# Reshaping a minibinder against a Uma2 family endonuclease

A tryptophan on a helix, with a methionine and a leucine nearby, marks the binding site on this target, a Uma2 family endonuclease from Actinomycetes. The site continues across neighbouring strands and loops, and the binder has 63 residues.

Target sequence, possibly a single domain: MTLMEFSPDEPKVPWRPSEPLTKDDLDRMPDDGHRYEVIDGTLLVTPAPSRLHQRVVAAVYRTLFDTCPANLEVLFAPFDVVISPDTVLQPDVLVARREDFTDNDLPKAPLLAVEVLSASTKRIDVMLKWSRLEAAGCPAYWVVDPDTPSLIGWELRDGAYAQVAKVAGDEPVVLTSPYDVTVVPADLIL

Starting binder: MIRKYKWGNETITVDEDTQRAVVSYKEMAVEGKVFELNEKYLILIFEDDDGRKPALQISGLKQ

In silico complex, binder last:
């Protein structure tokens, strides 16, 4: 028996753009397990999610799906939200009107975007998406931290996000935008 | 030497001596490491405790 040994230690070299990027550039990225997003023409490269991250995304999806009105749809990453030609996000979970989707993307802000933190924090990802979703008029944004576990929710008030929820552990919260959903953070990490 | 750049709604503050940078917006700030900086682009690598290294690759940088 012959075993082939590979050296996986070669560092991943970030792609070196010479010009601001667009959705067309994003469509040409390699299928290598990384998540590629574009924010104001700038490439954000995120490694593949962990098992825990995927489980929590699935739990958030199910919670939203269970009470989703017929005219709305819940999806999860990878799926492109095209805010503009040079800003394309992939929220971990999203809710939007069914009529607003194309087969391959959502060409506007969703009604809700949810980010699930990794085992450490993806603070840069959260910050950049928070600001773009606020500016794009996304009515609701949630951040779920599996470690606490916790949920923080924001909703637009007069064009700016205002915190409407901050709960942890077994504490339930009812969020009302885009529809009524009860979330218990501890149930998301089961 | 400290240099400040504007990018979208954010400010990027680069300490060229330490090769560290802070991306800030309102009350939020995230520190990263400068992987490469020249007149055309900036590449920041962010530390992730589980071994993941998200990267922000910025072109069209303005000071």
């Amino acid at each position: 028996m012959t075993l082939m040994e590979f050296s996986p230690d070669e560092p991943k070299v970030p792609w070196r753009p010479s010009e601001p990027l667009t959705k067309d550039d994003l469509d040409r990225m390699p299928d290598d397990g990384h998540r590629y997003e574009v924010i104001d023409g700038t490439l954000l490269v995120t490694p593949a999610p962990s098992r825990l991250h995927q489980r929590v995304v699935a739990a958030v999806y199910r919670t939203l799906f269970d009470t989703c009105p017929a005219n709305l749809e819940v999806l999860f990453a990878p799926f492109d939200v095209v805010i503009s030609p040079d800003t394309v996000l992939q929220p971990d979970v999203l809710v939007a009107r069914r009529e607003d989707f194309t087969d391959n993307d959502l060409p506007k802000a969703p009604l809700l975007a949810v980010e699930v933190l990794s085992a450490s924090t993806k603070r840069i990802d959260v910050m950049l998406k928070w600001s773009r979703l606020e500016a794009a008029g996304c009515p609701a944004y949630w951040v779920v931290d599996p470690d606490t576990p916790s949920l923080i929710g924001w909703e637009l008030r007069d064009g700016a996000y205002a915190q409407v929820a901050k709960v942890a552990g077994d504490e339930p919260v009812v969020l009302t935008s885009p529809y009524d959903v009860t979330v218990v953070p501890a149930d998301l990490i089961l | 030497m400290i240099r400040k750049y504007k990018w979208g709604n954010e400010t990027i503050t680069v300490d060229e001596d330490t090769q560290r940078a802070v991306v800030s917006y309102k009350e939020m700030a995230v520190e990263g490491k400068v992987f490469e900086l020249n007149e055309k682009y900036l590449i920041l690598i962010f530390e992730d405790d589980d071994g993941r290294k998200p990267a922000l690759q910025i072109s069209g940088l303005k000071q």

However plausible they look, all structures and binding effects here are computed, not measured. Substitutions are always in the binder, and each mutant is built on the current lead, initially the starting design.

## V30D, D49L and D50L

Problem: Is predicted binding lower or higher after V30D, D49L and D50L?

Solution: Far lower, and the mutant cannot be placed reliably. V30, on strand 4, rests against target R123, I124 and M127, a largely nonpolar surface that probably suits aspartate poorly. The two loop substitutions, near target A119 and S120, may also contribute.

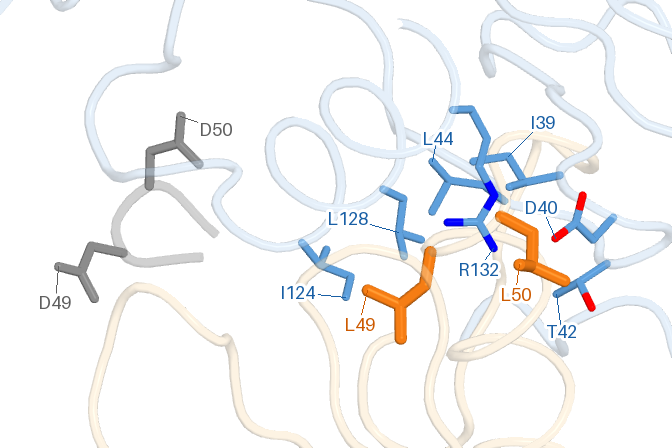
D49L and D50L overlaid on the earlier pose, with old side chains gray, new ones orange and target residues, including T42 and L128, blue. These views use one predicted model apiece and draw its polar contacts as dashes; the description keeps to bonds found in a majority of the models.

## E10P and R52N

Problem: Are E10P and R52N likely to make the binder stickier?

Solution: No, it is predicted to be much less sticky, with no dependable pose. Binder E10, on strand 2, pairs with target R132, while R52, on strand 6, hydrogen-bonds to the backbone of target A48. Both side chains go, and proline may also distort strand 2.

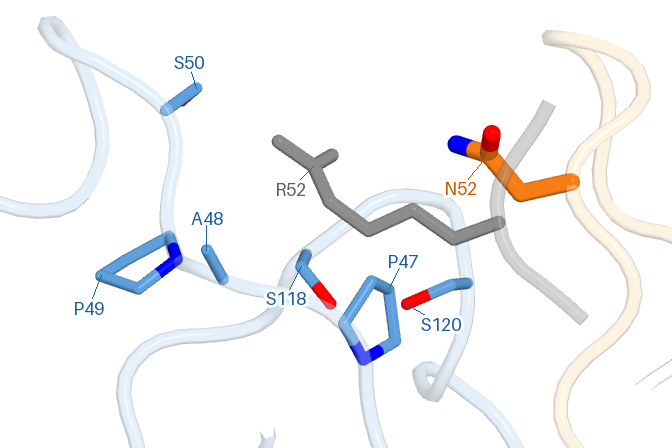
R52N with target P47, A48 and P49.

## P54E

Problem: Is the P54E mutant a tighter or looser binder than the current lead?

Solution: Tighter, by prediction, and it becomes the current lead. Proline on strand 6 touches target P47; glutamate instead lies against target L44 and T46, hydrogen-bonding to the latter. That bond, and perhaps a more regular strand, seem to outweigh the nearby negative charge of target D125.

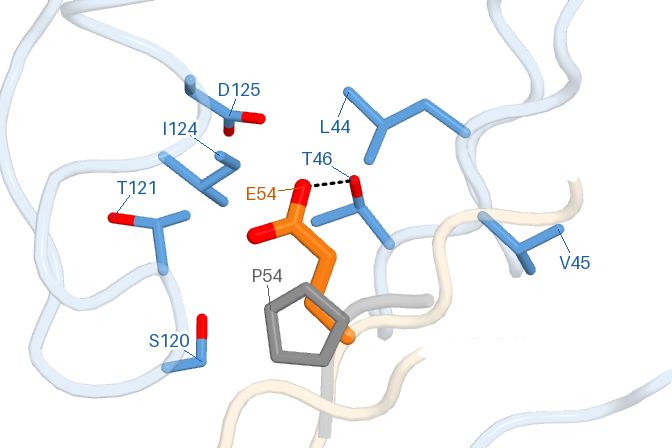
P54E with target L44, T46 and D125.

## V30R and Q57N

Problem: Are V30R and Q57N likely to hurt the interaction?

Solution: Yes, severe harm is predicted, and no trustworthy pose emerges. Arginine may crowd valine's site and repel target R123. Asparagine also shortens a strand 6 side chain that meets target V13 and L43.

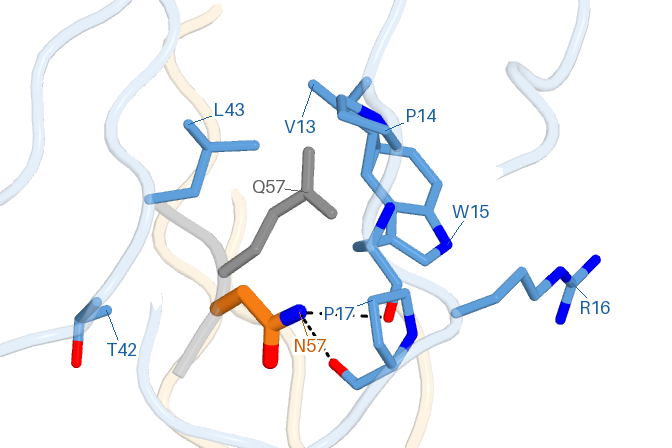
Q57N with target V13, W15 and L43.

## V30G, E47D and E54G

Problem: Where does the V30G, E47D, E54G mutant stand against the current lead?

Solution: Behind in predicted binding. G30 only grazes the target helix, and G54 loses the hydrogen bond to target T46. These losses probably matter more than E47D on strand 5, which makes little contact either way.

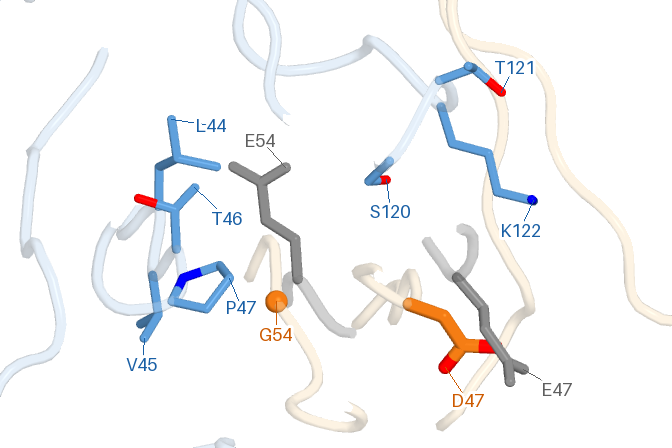
E54G and E47D with target V45, T46 and S120.

## E47R and L56Y

Problem: Are E47R and L56Y worth making?

Solution: Probably not; predicted binding falls steeply and the pose becomes uncertain. L56, on strand 6, nestles among target T42, L44 and L128, where tyrosine may be too large. The charge reversal at 47 could also matter.

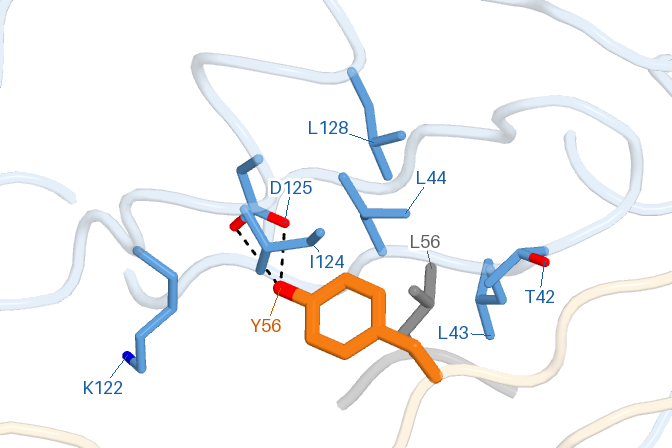
L56Y with target T42, L44 and L128.

## E10S and E54P

Problem: Is modelled binding lower or higher after E10S and E54P?

Solution: Much lower, without a reliable pose. Serine cannot keep the salt bridge to target R132, and proline undoes the earlier gain. Since the starting design docks with P54, losing binder E10 probably adds damage of its own.

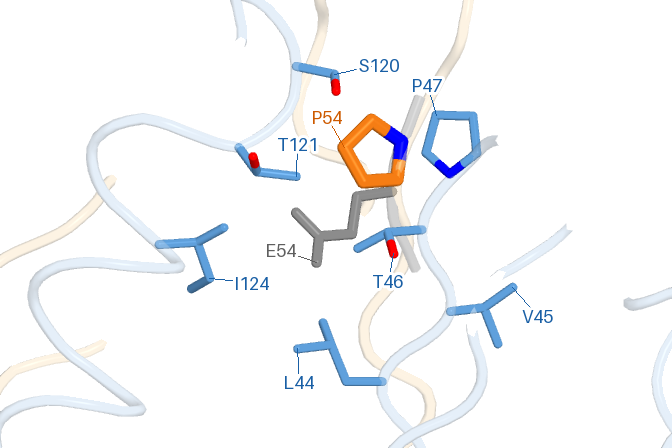
E54P with target L44, T46 and P47.

## E36D, Y41F and E54F

Problem: Should E36D, Y41F and E54F make the binder stickier?

Solution: No, it is predicted to be far less sticky, and its placement is unresolved. F54 cannot hydrogen-bond to target T46 as glutamate does. E36 on strand 4 and Y41 on strand 5 both contact target R16, so shortening one and removing the other's hydroxyl may cost something too.

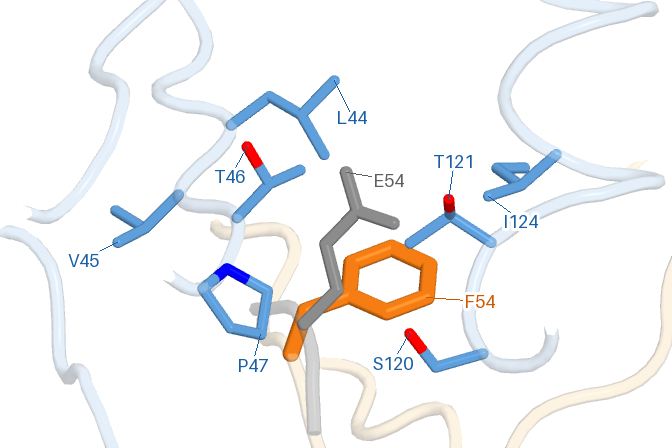
E54F with target L44, T46 and I124.

## A55M and G60Y

Problem: Does the A55M, G60Y mutant bind more tightly or more loosely?

Solution: More tightly, as modelled, and both substitutions join the current lead. M55 keeps strand 6's backbone hydrogen bond to target V45 and extends its packing from target P11 to V13 and V45. In the following loop, Y60 reaches target P20, whereas glycine has no steady partner. Either added nonpolar surface could explain the gain.

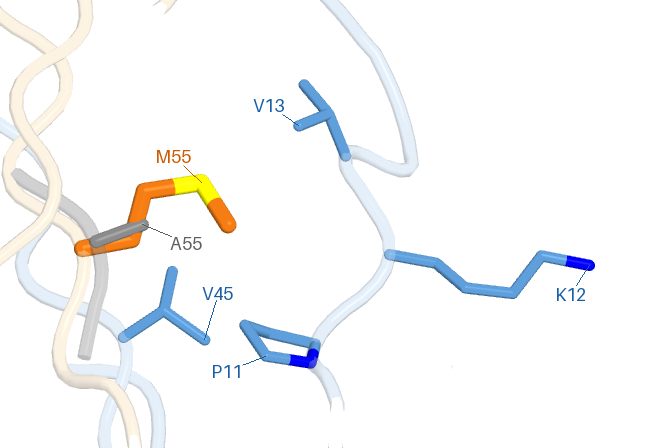
A55M with target P11, V13 and V45.

## W7L, E27D and Q57L

Problem: Would W7L, E27D and Q57L hurt the interaction?

Solution: No, they are predicted to help greatly, and all three are carried forward. L57 retains the backbone bond to target L43 and adds nonpolar contact with target W15. On strand 1, L7 gives up several of tryptophan's contacts, but its backbone bonds to target R132. Loop residue 27 has no steady contact.

Elsewhere, binder F35, Y41 and I43 gain contacts with the target's M4 and F6 patch, while binder E36 loses its salt bridge. No single substitution can take the credit.

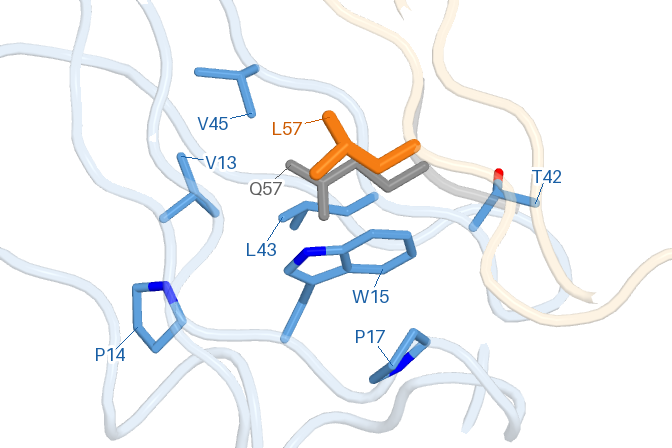
Q57L with target V13, W15 and L43.

## M28V, F46W and R52I

Problem: Where do M28V, F46W and R52I leave the binder?

Solution: Behind the current lead in predicted binding. V28, on strand 4, no longer reaches target W130, and I52 loses the hydrogen bond to target A48; either could explain the drop. W46, on strand 5, touches target I124 just as phenylalanine does.

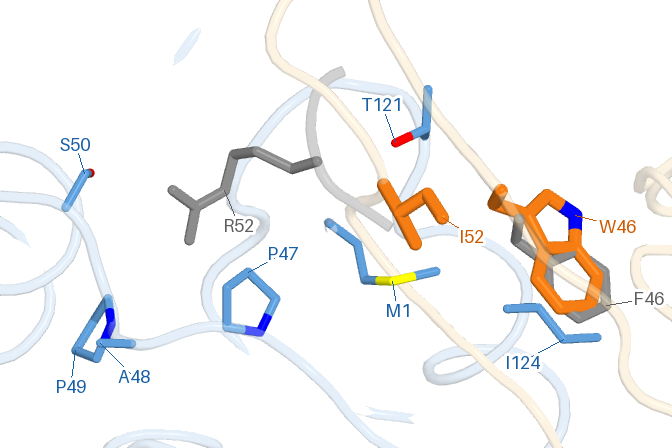
R52I and F46W with target P47, A48 and I124.

## E10Q, D48E and I58V

Problem: Are E10Q, D48E and I58V worthwhile?

Solution: Probably not; binding is predicted to fall. Q10 hydrogen-bonds to target S131 and R132 but forfeits the salt bridge, a plausible cost. E48 on strand 5 reaches target A119 and V58 on strand 6 still meets target T42, though binder L56 loses target L128.

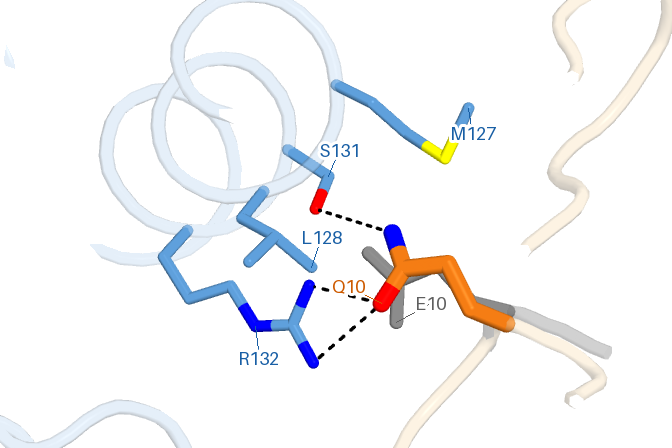
E10Q with target L128, S131 and R132.

## S59Q and Y60T

Problem: Is computed binding lower or higher after S59Q and Y60T?

Solution: Lower. Q59 keeps hydrogen bonds to target R16 and E19 but loses serine's backbone pairing with target S18. T60 merely brushes target P20, where tyrosine covers S18 through P20. Both changes may loosen the fit between the loops.

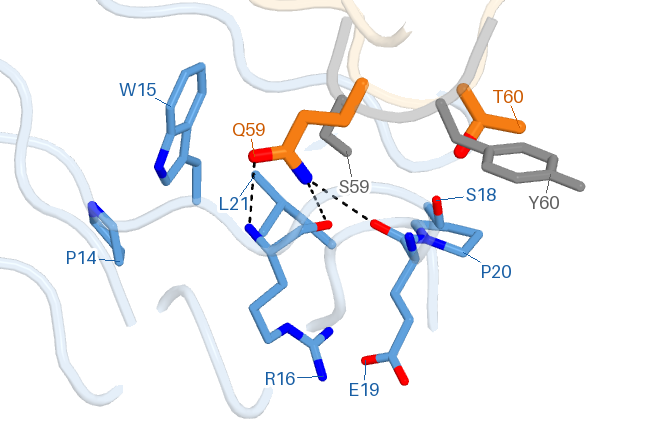
S59Q and Y60T with target S18, E19 and P20.

## S59K

Problem: Is S59K likely to make the binder stickier?

Solution: No, far weaker binding is predicted. Lysine retains target R16 and P17 but loses contact with W15 and the hydrogen bonds to S18 and E19. This lone substitution suggests that the target loop needs a small polar partner.

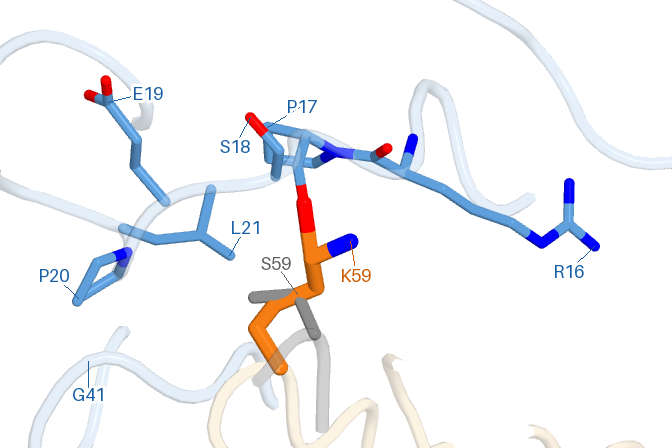
S59K with target R16, P17, S18 and E19.

## L7P, M28R and R52H

Problem: Is the L7P, M28R, R52H mutant a tighter or looser binder?

Solution: Much looser, by prediction. P7 loses the hydrogen bond to target R132, and H52 the one to target A48. R28 still lies against target M127 and W130, but brings charge to a nonpolar patch. All three may contribute.

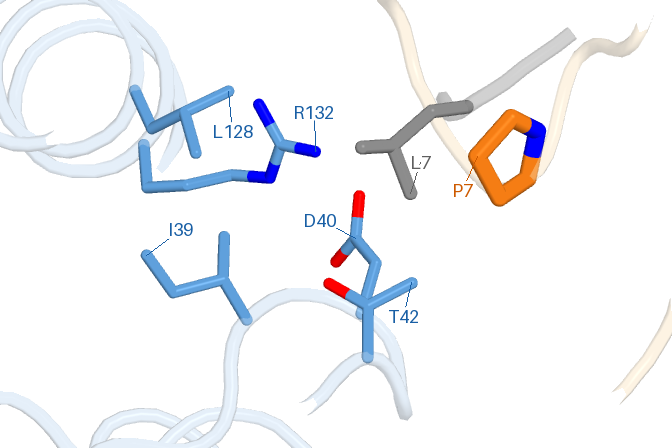
L7P with target T42, L128 and R132.

## R52N

Problem: Is R52N alone likely to hurt the interaction?

Solution: Yes, predicted binding weakens. Asparagine only skims target P47 and A119 and misses the backbone of target A48. Arginine's reach and hydrogen-bonding tip therefore appear useful, although contacts also shift elsewhere.

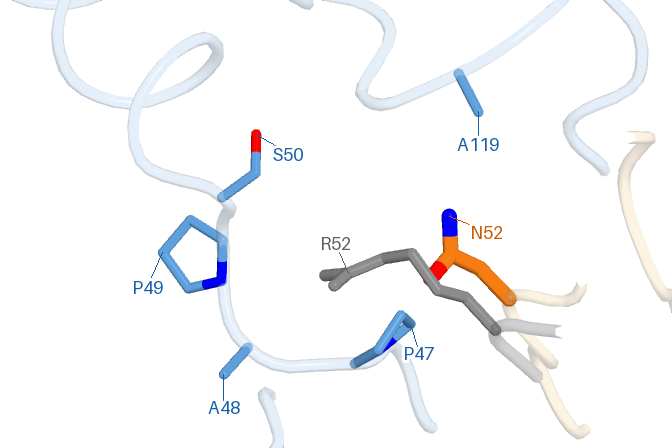
R52N with target P47, A48 and A119.

## M28I and I58F

Problem: Where does the M28I, I58F mutant stand against the current lead?

Solution: Behind in expected binding. Like valine, branched I28 touches target M127 but misses W130, probably for lack of reach. F58 still meets target T42, and its contacts reveal no clear effect.

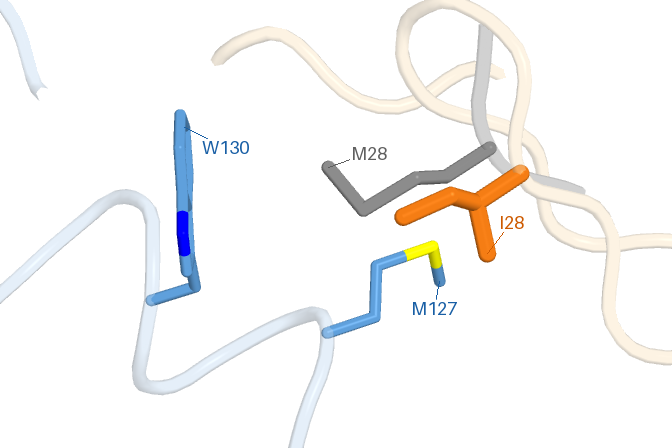
M28I with target M127 and W130.

## What this target wants

The best design carries W7L, E27D, P54E, A55M, Q57L and G60Y. It has a confidently modelled interface and is predicted to bind far better than the start.

Final binder: MIRKYKLGNETITVDEDTQRAVVSYKDMAVEGKVFELNEKYLILIFEDDDGRKEMLLISYLKQ

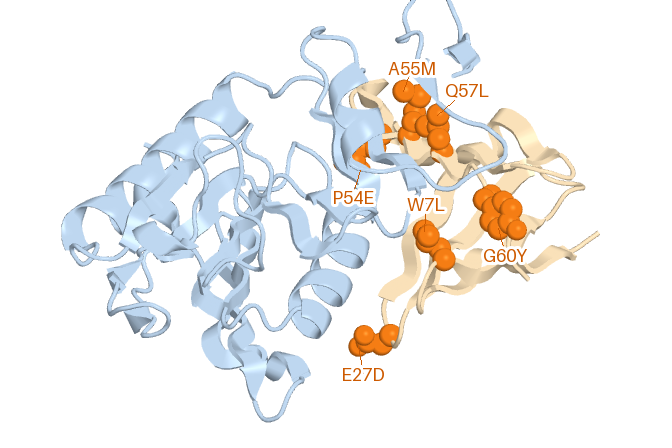
The final complex, with the target pale blue, the binder pale orange and substituted side chains as orange spheres.

The predictions favor an interface built on binder strand 6, whose positions 55 and 57 pair with the backbone of target V45 and L43. Nonpolar M55, L56 and L57 suit this stretch, though none is tested alone. Single substitutions give firmer support to glutamate at 54, long arginine at 52 and small, polar serine at 59. Beside that serine, aromatic Y60 covers the target loop.

Against the target helix, the predictions appear to favor an acid at binder position 10 for target R132, flexible methionine at 28 for target W130, and compact, nonpolar valine at 30. They argue against lysine at 59 and shorter side chains at 52. More tentatively, because the evidence comes from combined substitutions, they disfavor charge or glycine at 30, tyrosine at 56, and proline at 7 or 10.